Q: The target is an HPr family phosphocarrier protein from Coprococcus: MVERKVKVAIPCGIHIRPAGIISHTANGFKADSRIIFGYHVINTASILNLVASGIHCGDIVSVECEGPDEQAALDGITSVLEDSTIQQ

The starting binder is an antibody Fv: VH: QVQLVQSGAEVKKPGSSVKVSCKASGGTLDYWFISWVRQAPGQGLEYLGYIYAQDGRARYNQKFKGRVTITADKSTSTAYMELSSLRSEDTAVYYCARGIIWERNDNDEAYWGQGTMVTVSS VL: DVVMTQSPLSLPVTLGQPASISCRSSQSLYFLDVNDYLYWFQQRPGQSPRRLIYSTSNRDSGVPDRFSGSGSGTDFTLKISRVEAEDVGVYYCMQSFLKPWTFGQGTKLEIK

Folding the sequences together gives this model.
Amino acid sequence: MVERKVKVAIPCGIHIRPAGIISHTANGFKADSRIIFGYHVINTASILNLVASGIHCGDIVSVECEGPDEQAALDGITSVLEDSTIQQ
Amino acid sequence: QVQLVQSGAEVKKPGSSVKVSCKASGGTLDYWFISWVRQAPGQGLEYLGYIYAQDGRARYNQKFKGRVTITADKSTSTAYMELSSLRSEDTAVYYCARGIIWERNDNDEAYWGQGTMVTVSS
Amino acid sequence: DVVMTQSPLSLPVTLGQPASISCRSSQSLYFLDVNDYLYWFQQRPGQSPRRLIYSTSNRDSGVPDRFSGSGSGTDFTLKISRVEAEDVGVYYCMQSFLKPWTFGQGTKLEIK
Repeated sequence: MVERKVKVAIPCGIHIRPAGIISHTANGFKADSRIIFGYHVINTASILNLVASGIHCGDIVSVECEGPDEQAALDGITSVLEDSTIQQ
Repeated sequence: QVQLVQSGAEVKKPGSSVKVSCKASGGTLDYWFISWVRQAPGQGLEYLGYIYAQDGRARYNQKFKGRVTITADKSTSTAYMELSSLRSEDTAVYYCARGIIWERNDNDEAYWGQGTMVTVSS
Repeated sequence: DVVMTQSPLSLPVTLGQPASISCRSSQSLYFLDVNDYLYWFQQRPGQSPRRLIYSTSNRDSGVPDRFSGSGSGTDFTLKISRVEAEDVGVYYCMQSFLKPWTFGQGTKLEIK
């Protein structure tokens, strides 16, 4: 398992379109991935969990990935979270 | 006013299990995260894990790998911590708590149970 | 695990004098301008712990303003500007930067 803290740079936070991008990215890897925000554990493969997470731009989260391609999954998901160009 | 009320002290033999209860009195556990922390005699605090009482999902400190189980029963507003394969070094006061970390949109108030002494001796 | 080291472990103090407790983490708790991962807890004799300071420097509700927290990175401090009899107890720092969340070993504050 690998993990990394990330400051979310998506201007609108995790609304439906950014959630779709995150979920699509996560589903492209064999690794299981999740976002940790305080007590909350958010399934990156679930658009509903992502939208309901309450994560805003500027929030610090941890991304955890576990599987054969865990580092690639971590890099991919963190790249999306750090992408300040993603629109609502 | 809501209080977390824990079950009474227990004396156990090595190799057995203990299950400590933590009941929300004057309220519910709905949408609460309940943590478990222990304190060995004359020592500091150690985090065990937590549960989201609404859906029963729990996370654990890996140090206890497979020995600790945290559950919740919403119908009785009670959380439980079970520790198996007890050893003498598990002798401690066990606390349940809400609000160990601060979160945006959380209540300002933290709630701690009164603690449950668990003694493991042969 | 992140190791939290407190100093001193025992702190005898005269009523009305200031007190200072140090907490050092084995790795930096500072990340991209965020310094919110350090907590202080108070445990009075025979009582359960109480959250005192959250996010390094913010007093919890009902905590007297004689308590203050500061620090960044690996070095953190809890100060009591004027110790009162009710302040007797053990003080713990805790980090929430990495799981598992870990506590310092505690500082016992006593009136001498």

Where do the two meet?

A: Mainly on the target's strands and nearby loops, with residues numbered sequentially along each chain. Target Y39, in a loop, is surrounded by heavy F33, Y50, I100, I101 and E103, and by light W101. Heavy R59 forms a salt bridge with target E64, and heavy R104 with target D59. Light CDR-L1 lies across target strand residues K5, V6, K7 and I60. All structures and binding effects here are computed, and however plausible, they are not measurements.

Q: What happens in the first round, with light F31→Y/F97→D?

A: Predicted binding is reduced. In the starting design, light F31 rests against target K5, V6 and I60, while light F97 lies along target K5 and hydrogen-bonds to it through its own backbone. The variant cannot be placed reliably, so its contacts are unknown. Both changes add polarity where a nonpolar ring does the packing, which may be the cost, but their effects cannot be separated.

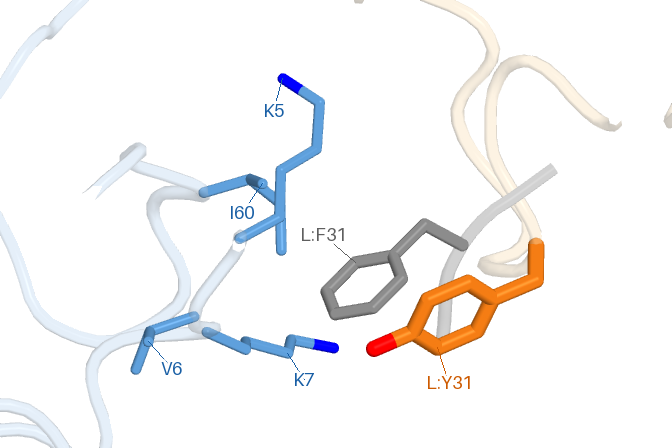
Light F31→Y is overlaid on the earlier pose near target K5, V6, K7 and I60, with the old side chain gray, the new one orange and target residues blue. Each close-up shows one of several predicted models, with close polar atoms joined by dashes; the text counts only contacts that most of the models share.

Q: What about heavy G99→F?

A: The modelled interface deteriorates relative to the start. Heavy G99, in CDR-H3, only grazes target Y39, and no dependable pose emerges with phenylalanine. There may be too little room for a ring, or the loop may need glycine's backbone freedom.

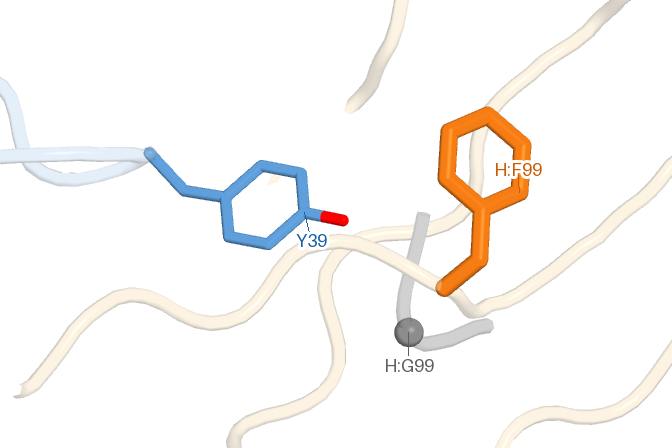
Heavy G99→F is laid onto the earlier pose beside target Y39.

Q: And heavy Y50→F/I100→W?

A: This pair reduces predicted binding. Heavy Y50, in CDR-H2, presses against target Y39 and hydrogen-bonds to its backbone, while the backbone of heavy I100 bonds to the same residue. The new arrangement is uncertain. Phenylalanine lacks tyrosine's hydrogen-bonding hydroxyl and tryptophan adds bulk to CDR-H3, so either could be responsible.

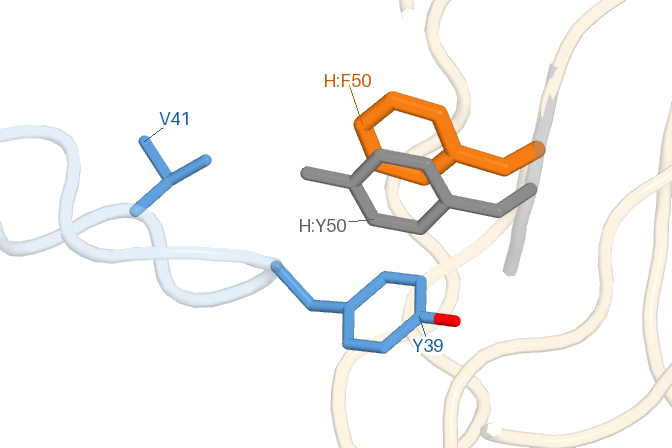
Heavy Y50→F is superimposed on the earlier pose with target Y39 and V41.

Q: How does heavy S35→R/R57→A fare?

A: Predicted binding is reduced against the start. Heavy S35, in CDR-H1, has only marginal contact with target Y39, as does heavy R57, in CDR-H2, with target V41. Such faint contacts do not explain the result, and the variant has no trustworthy pose. A long, charged arginine might fit poorly beside target Y39, but this round does not isolate it.

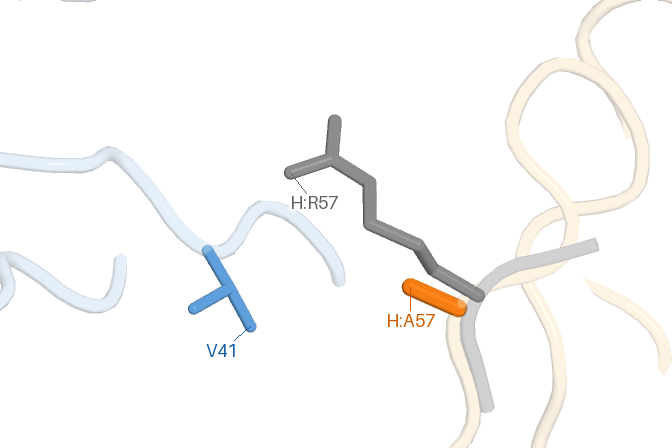
Heavy R57→A appears on the earlier pose next to target V41.

Q: What does heavy S35→F do on its own?

A: The modelled interface deteriorates, and the start remains the best design so far. A large ring replaces the small serine at the edge of target Y39. Its placement is unresolved, though crowding is a reasonable guess.

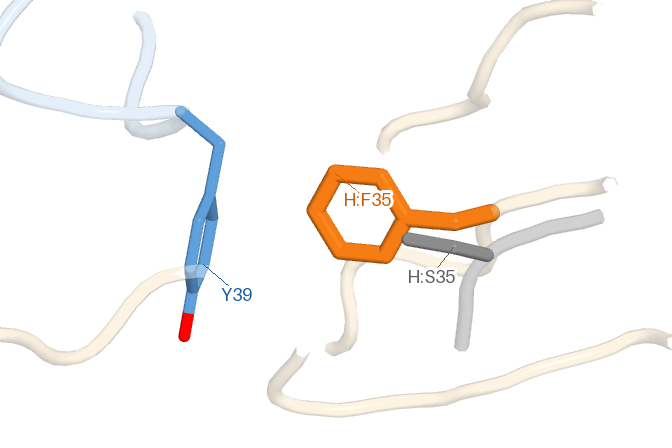
Heavy S35→F is shown with target Y39.

Q: What comes of heavy E103→P?

A: It reduces predicted binding. Heavy E103, in CDR-H3, lies against target Y39 and hydrogen-bonds to target H40. Proline has no side-chain group for such a bond and also constrains the backbone. Either could matter, but there is no reliable pose to distinguish them.

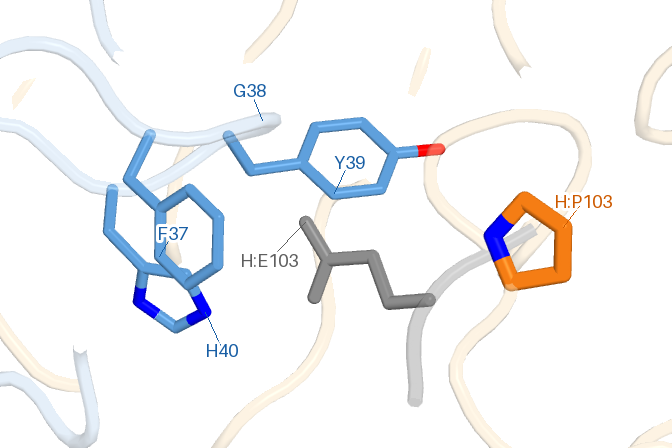
Heavy E103→P is overlaid on the earlier pose by target F37, G38, Y39 and H40.

Q: And heavy S35→N?

A: Predicted binding is improved, and this becomes the best design so far. Where serine hardly reaches target Y39, asparagine both rests against it and hydrogen-bonds to it. A slightly longer polar side chain seems to close the gap while supplying a bonding partner. Heavy N35 is carried forward.

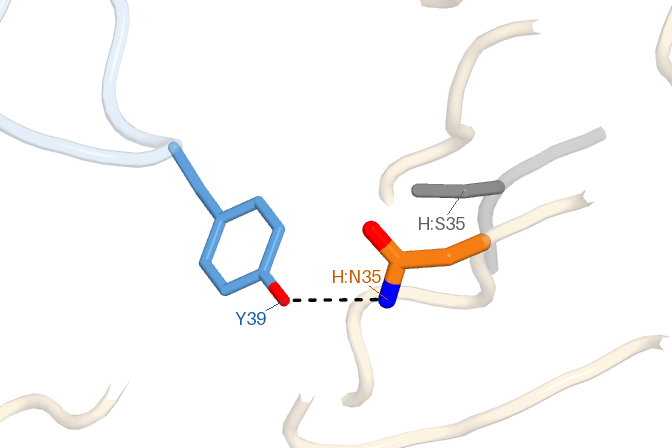
Heavy S35→N is shown beside target Y39.

Q: From that design, what does heavy N35→L give?

A: The modelled interface deteriorates, so asparagine stays. Leucine is of similar size but cannot make the amide's hydrogen bond to target Y39, and its own contacts are uncertain. Together with the phenylalanine result, this suggests that the position needs compact polar chemistry more than extra filling.

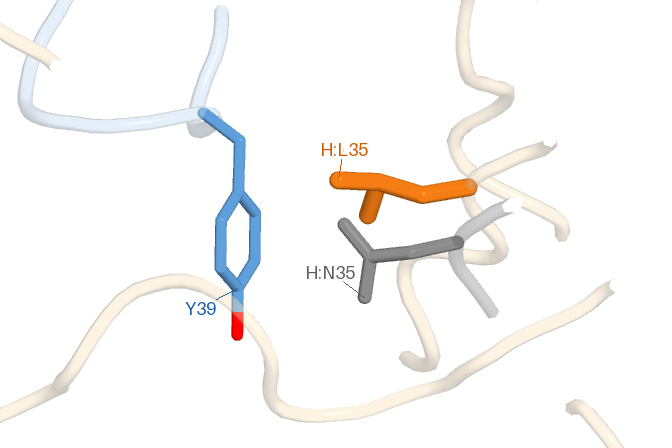
Heavy N35→L is drawn next to target Y39.

Q: How about heavy I101→F?

A: Predicted binding is sharply reduced. Heavy I101, in CDR-H3, fits against target G38 and Y39, and its backbone hydrogen-bonds to the latter. No convincing pose is found for the variant. Since phenylalanine is also hydrophobic, shape is the likelier problem: a broad ring may keep the two loops from approaching closely.

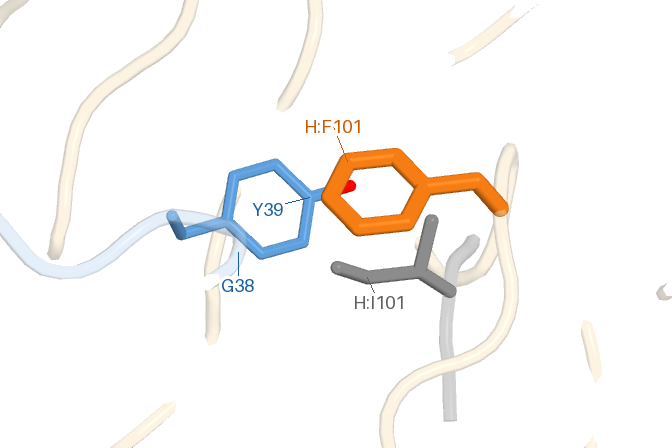
Heavy I101→F appears with target G38 and Y39.

Q: On the light chain, what does F31→S do?

A: The modelled interface deteriorates markedly. Light F31 spans target K5, V6 and I60, where hydrophobic residues and lysine's hydrocarbon stem can suit a nonpolar ring. Serine is probably too small and polar to cover that patch, although its position cannot be established.

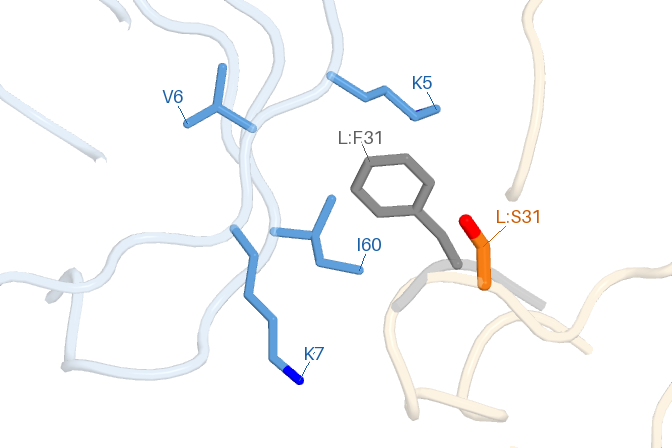
Light F31→S is shown with target K5, V6, K7 and I60.

Q: And light F31→Y/D33→P?

A: Together they greatly reduce predicted binding. In the best design so far, light F31 covers that same patch and light D33 forms a salt bridge with target K7. Proline removes the charge and restricts CDR-L1, while tyrosine adds a hydroxyl to the ring. The resulting pose is uncertain, and neither change can be blamed alone.

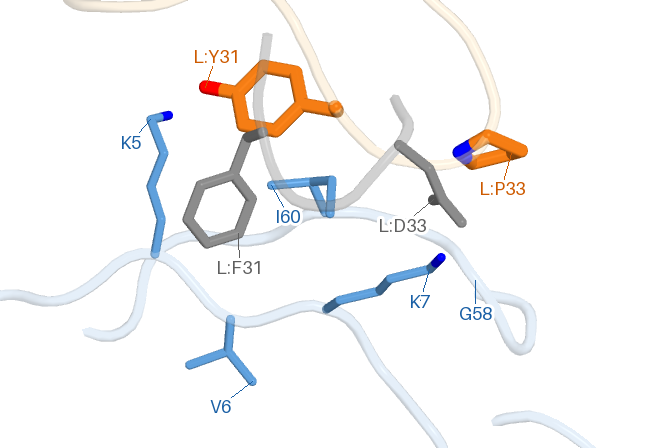
Light F31→Y/D33→P is laid onto the earlier pose near target K5, V6, K7, G58 and I60.

Q: What happens with light F31→W?

A: Predicted binding is reduced by a wide margin. Tryptophan keeps an aromatic surface to offer target K5, V6 and I60, yet gives no dependable pose. Being aromatic is apparently not enough, and the larger ring system may not fit where phenylalanine does.

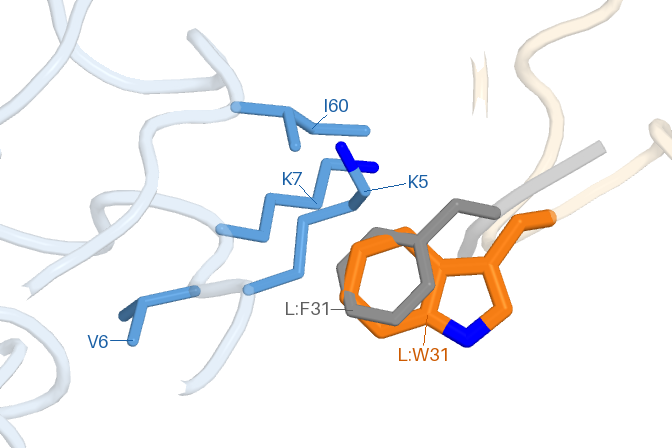
Light F31→W is drawn beside target K5, V6, K7 and I60.

Q: And light F31→E?

A: The modelled interface deteriorates severely, and light F31 stays. Glutamate might seem a partner for target K5 or K7, but no reliable pose supports that pairing. Across the replacements tried here, the simplest inference is that this patch prefers a nonpolar group of phenylalanine's size.

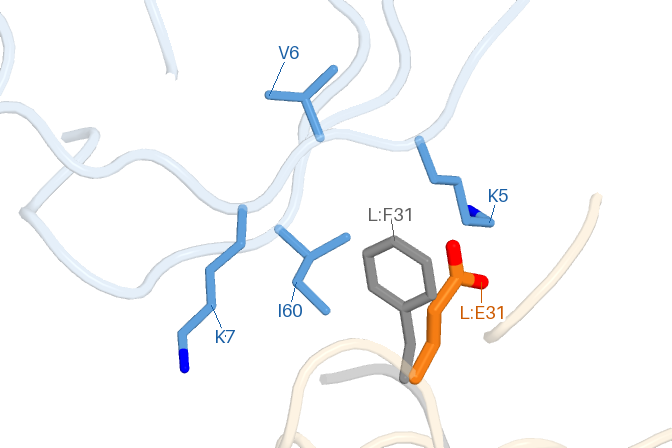
Light F31→E appears alongside target K5, V6, K7 and I60.

Q: What does heavy L29→F/light L32→G give?

A: Predicted binding is greatly improved, and both changes enter the best design so far. Light L32 leans on target K7 and hydrogen-bonds to it through its own backbone. Glycine keeps the bond and gives up the packing. Heavy position 29, in CDR-H1, has no consistent target contact before or after, and heavy R57 loses a hydrogen bond to the backbone of target V41.

These contacts do not explain the gain. Glycine may let CDR-L1 relax, or phenylalanine may support CDR-H1 from within, but neither change is tested alone.

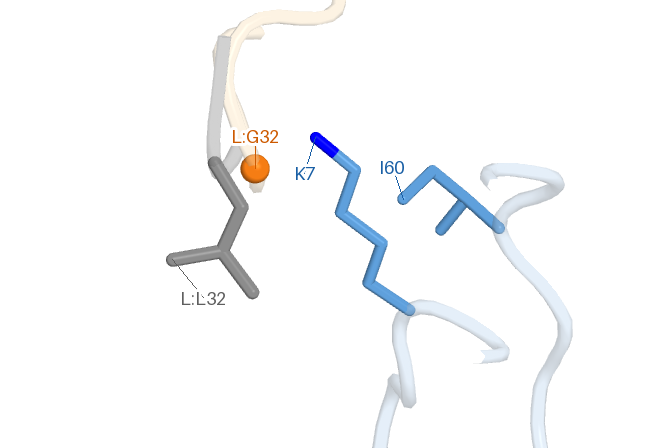
Light L32→G is shown with target K7 and I60.

Q: How does heavy E103→Y/light F97→Y compare with that?

A: The modelled interface deteriorates substantially. Heavy E103 contacts target Y39 and hydrogen-bonds to its backbone and to target H40. Tyrosine loses those interactions and lies against target F37 and H40 instead. Light Y97 keeps phenylalanine's packing and backbone bond with target K5, and light F31 gains contact with target K7. The lost hydrogen bonds are the likelier cause, consistent with the earlier proline result at heavy 103, though the light change may contribute.

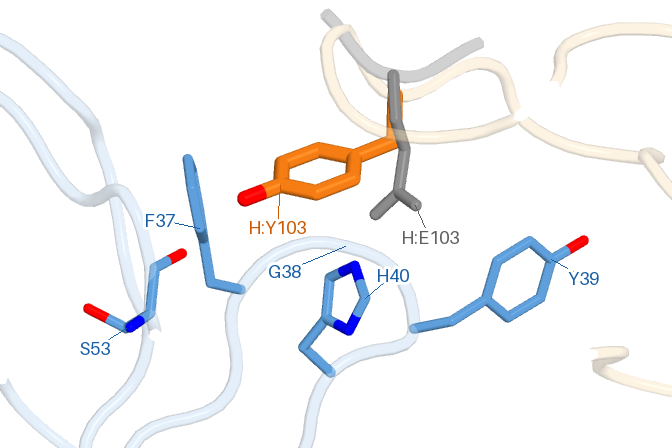
Heavy E103→Y is drawn with target F37, G38, Y39, H40 and S53.

Q: What about light V34→L?

A: It strongly reduces predicted binding, so valine is retained. Both side chains sit against target I60 from CDR-L1, and the contacts offer no explanation. Leucine's extra length and different branching might disturb a close fit.

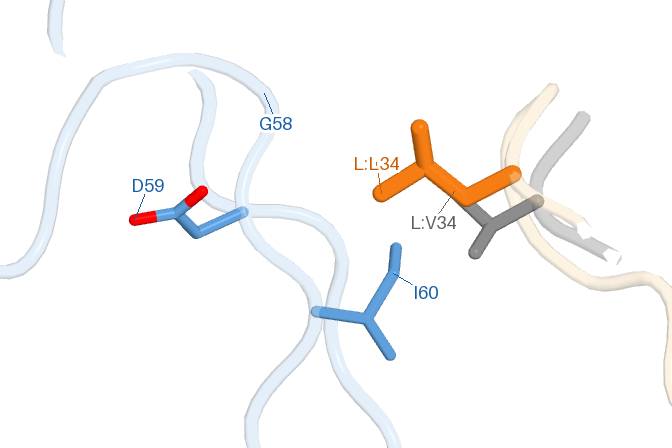
Light V34→L appears near target G58, D59 and I60.

Q: And light Y37→W?

A: The modelled interface improves, and the change is kept. In the best design so far, light Y37 in CDR-L1 only brushes target I60, whereas tryptophan settles against it. The broader ring plausibly covers this hydrophobic side chain better. The gain comes even though light D33 loses its salt bridge with target K7.

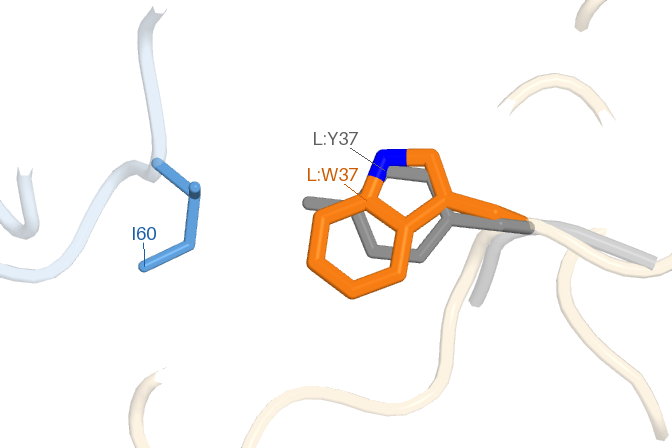
Light Y37→W is shown beside target I60.

Q: Which design is best overall?

A: The one carrying heavy L29→F/S35→N and light L32→G/Y37→W. Its predicted binding is greatly improved over the start, and its interface is modelled with confidence.

Its sequence is: VH: QVQLVQSGAEVKKPGSSVKVSCKASGGTFDYWFINWVRQAPGQGLEYLGYIYAQDGRARYNQKFKGRVTITADKSTSTAYMELSSLRSEDTAVYYCARGIIWERNDNDEAYWGQGTMVTVSS VL: DVVMTQSPLSLPVTLGQPASISCRSSQSLYFGDVNDWLYWFQQRPGQSPRRLIYSTSNRDSGVPDRFSGSGSGTDFTLKISRVEAEDVGVYYCMQSFLKPWTFGQGTKLEIK

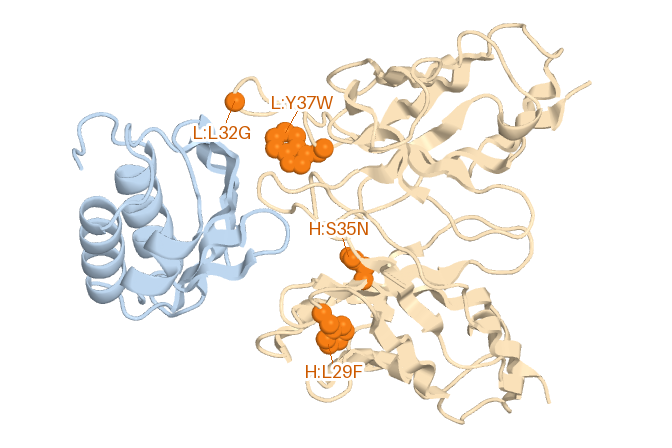
The whole final complex is shown with the target pale blue, the binder pale orange and side chains that differ from the start as orange spheres.

Q: What does this target want from a binder?

A: The predictions favor a close enclosure of target Y39 that combines packing with hydrogen bonds. Heavy F33 and Y50 and light W101 supply aromatic surfaces, and heavy I100 and I101 supply backbone bonds. Among the residues tried, the preferences are a compact amide at heavy 35, isoleucine at heavy 101, and glutamate at heavy 103, where it also bonds to target H40. Heavy R59 and R104 pair with target E64 and D59, though no round tests them.

Along the target's strands, the predictions favor carefully sized hydrophobic groups: light F31 over target K5, V6 and I60, with light V34 and W37 also against target I60. Light F97 and G32 bond through their backbones to target K5 and K7, respectively, and that glycine is supported only in combination with heavy F29.

They disfavor hydrophobic replacements at heavy 35, a ring at heavy 99 or 101, loss of the hydrogen-bonding side chain at heavy 103, leucine at light 34, and a small, charged or larger residue at light 31. Extra size appears most useful where a side chain hardly reaches the target and the replacement suits both the space and the chemistry there.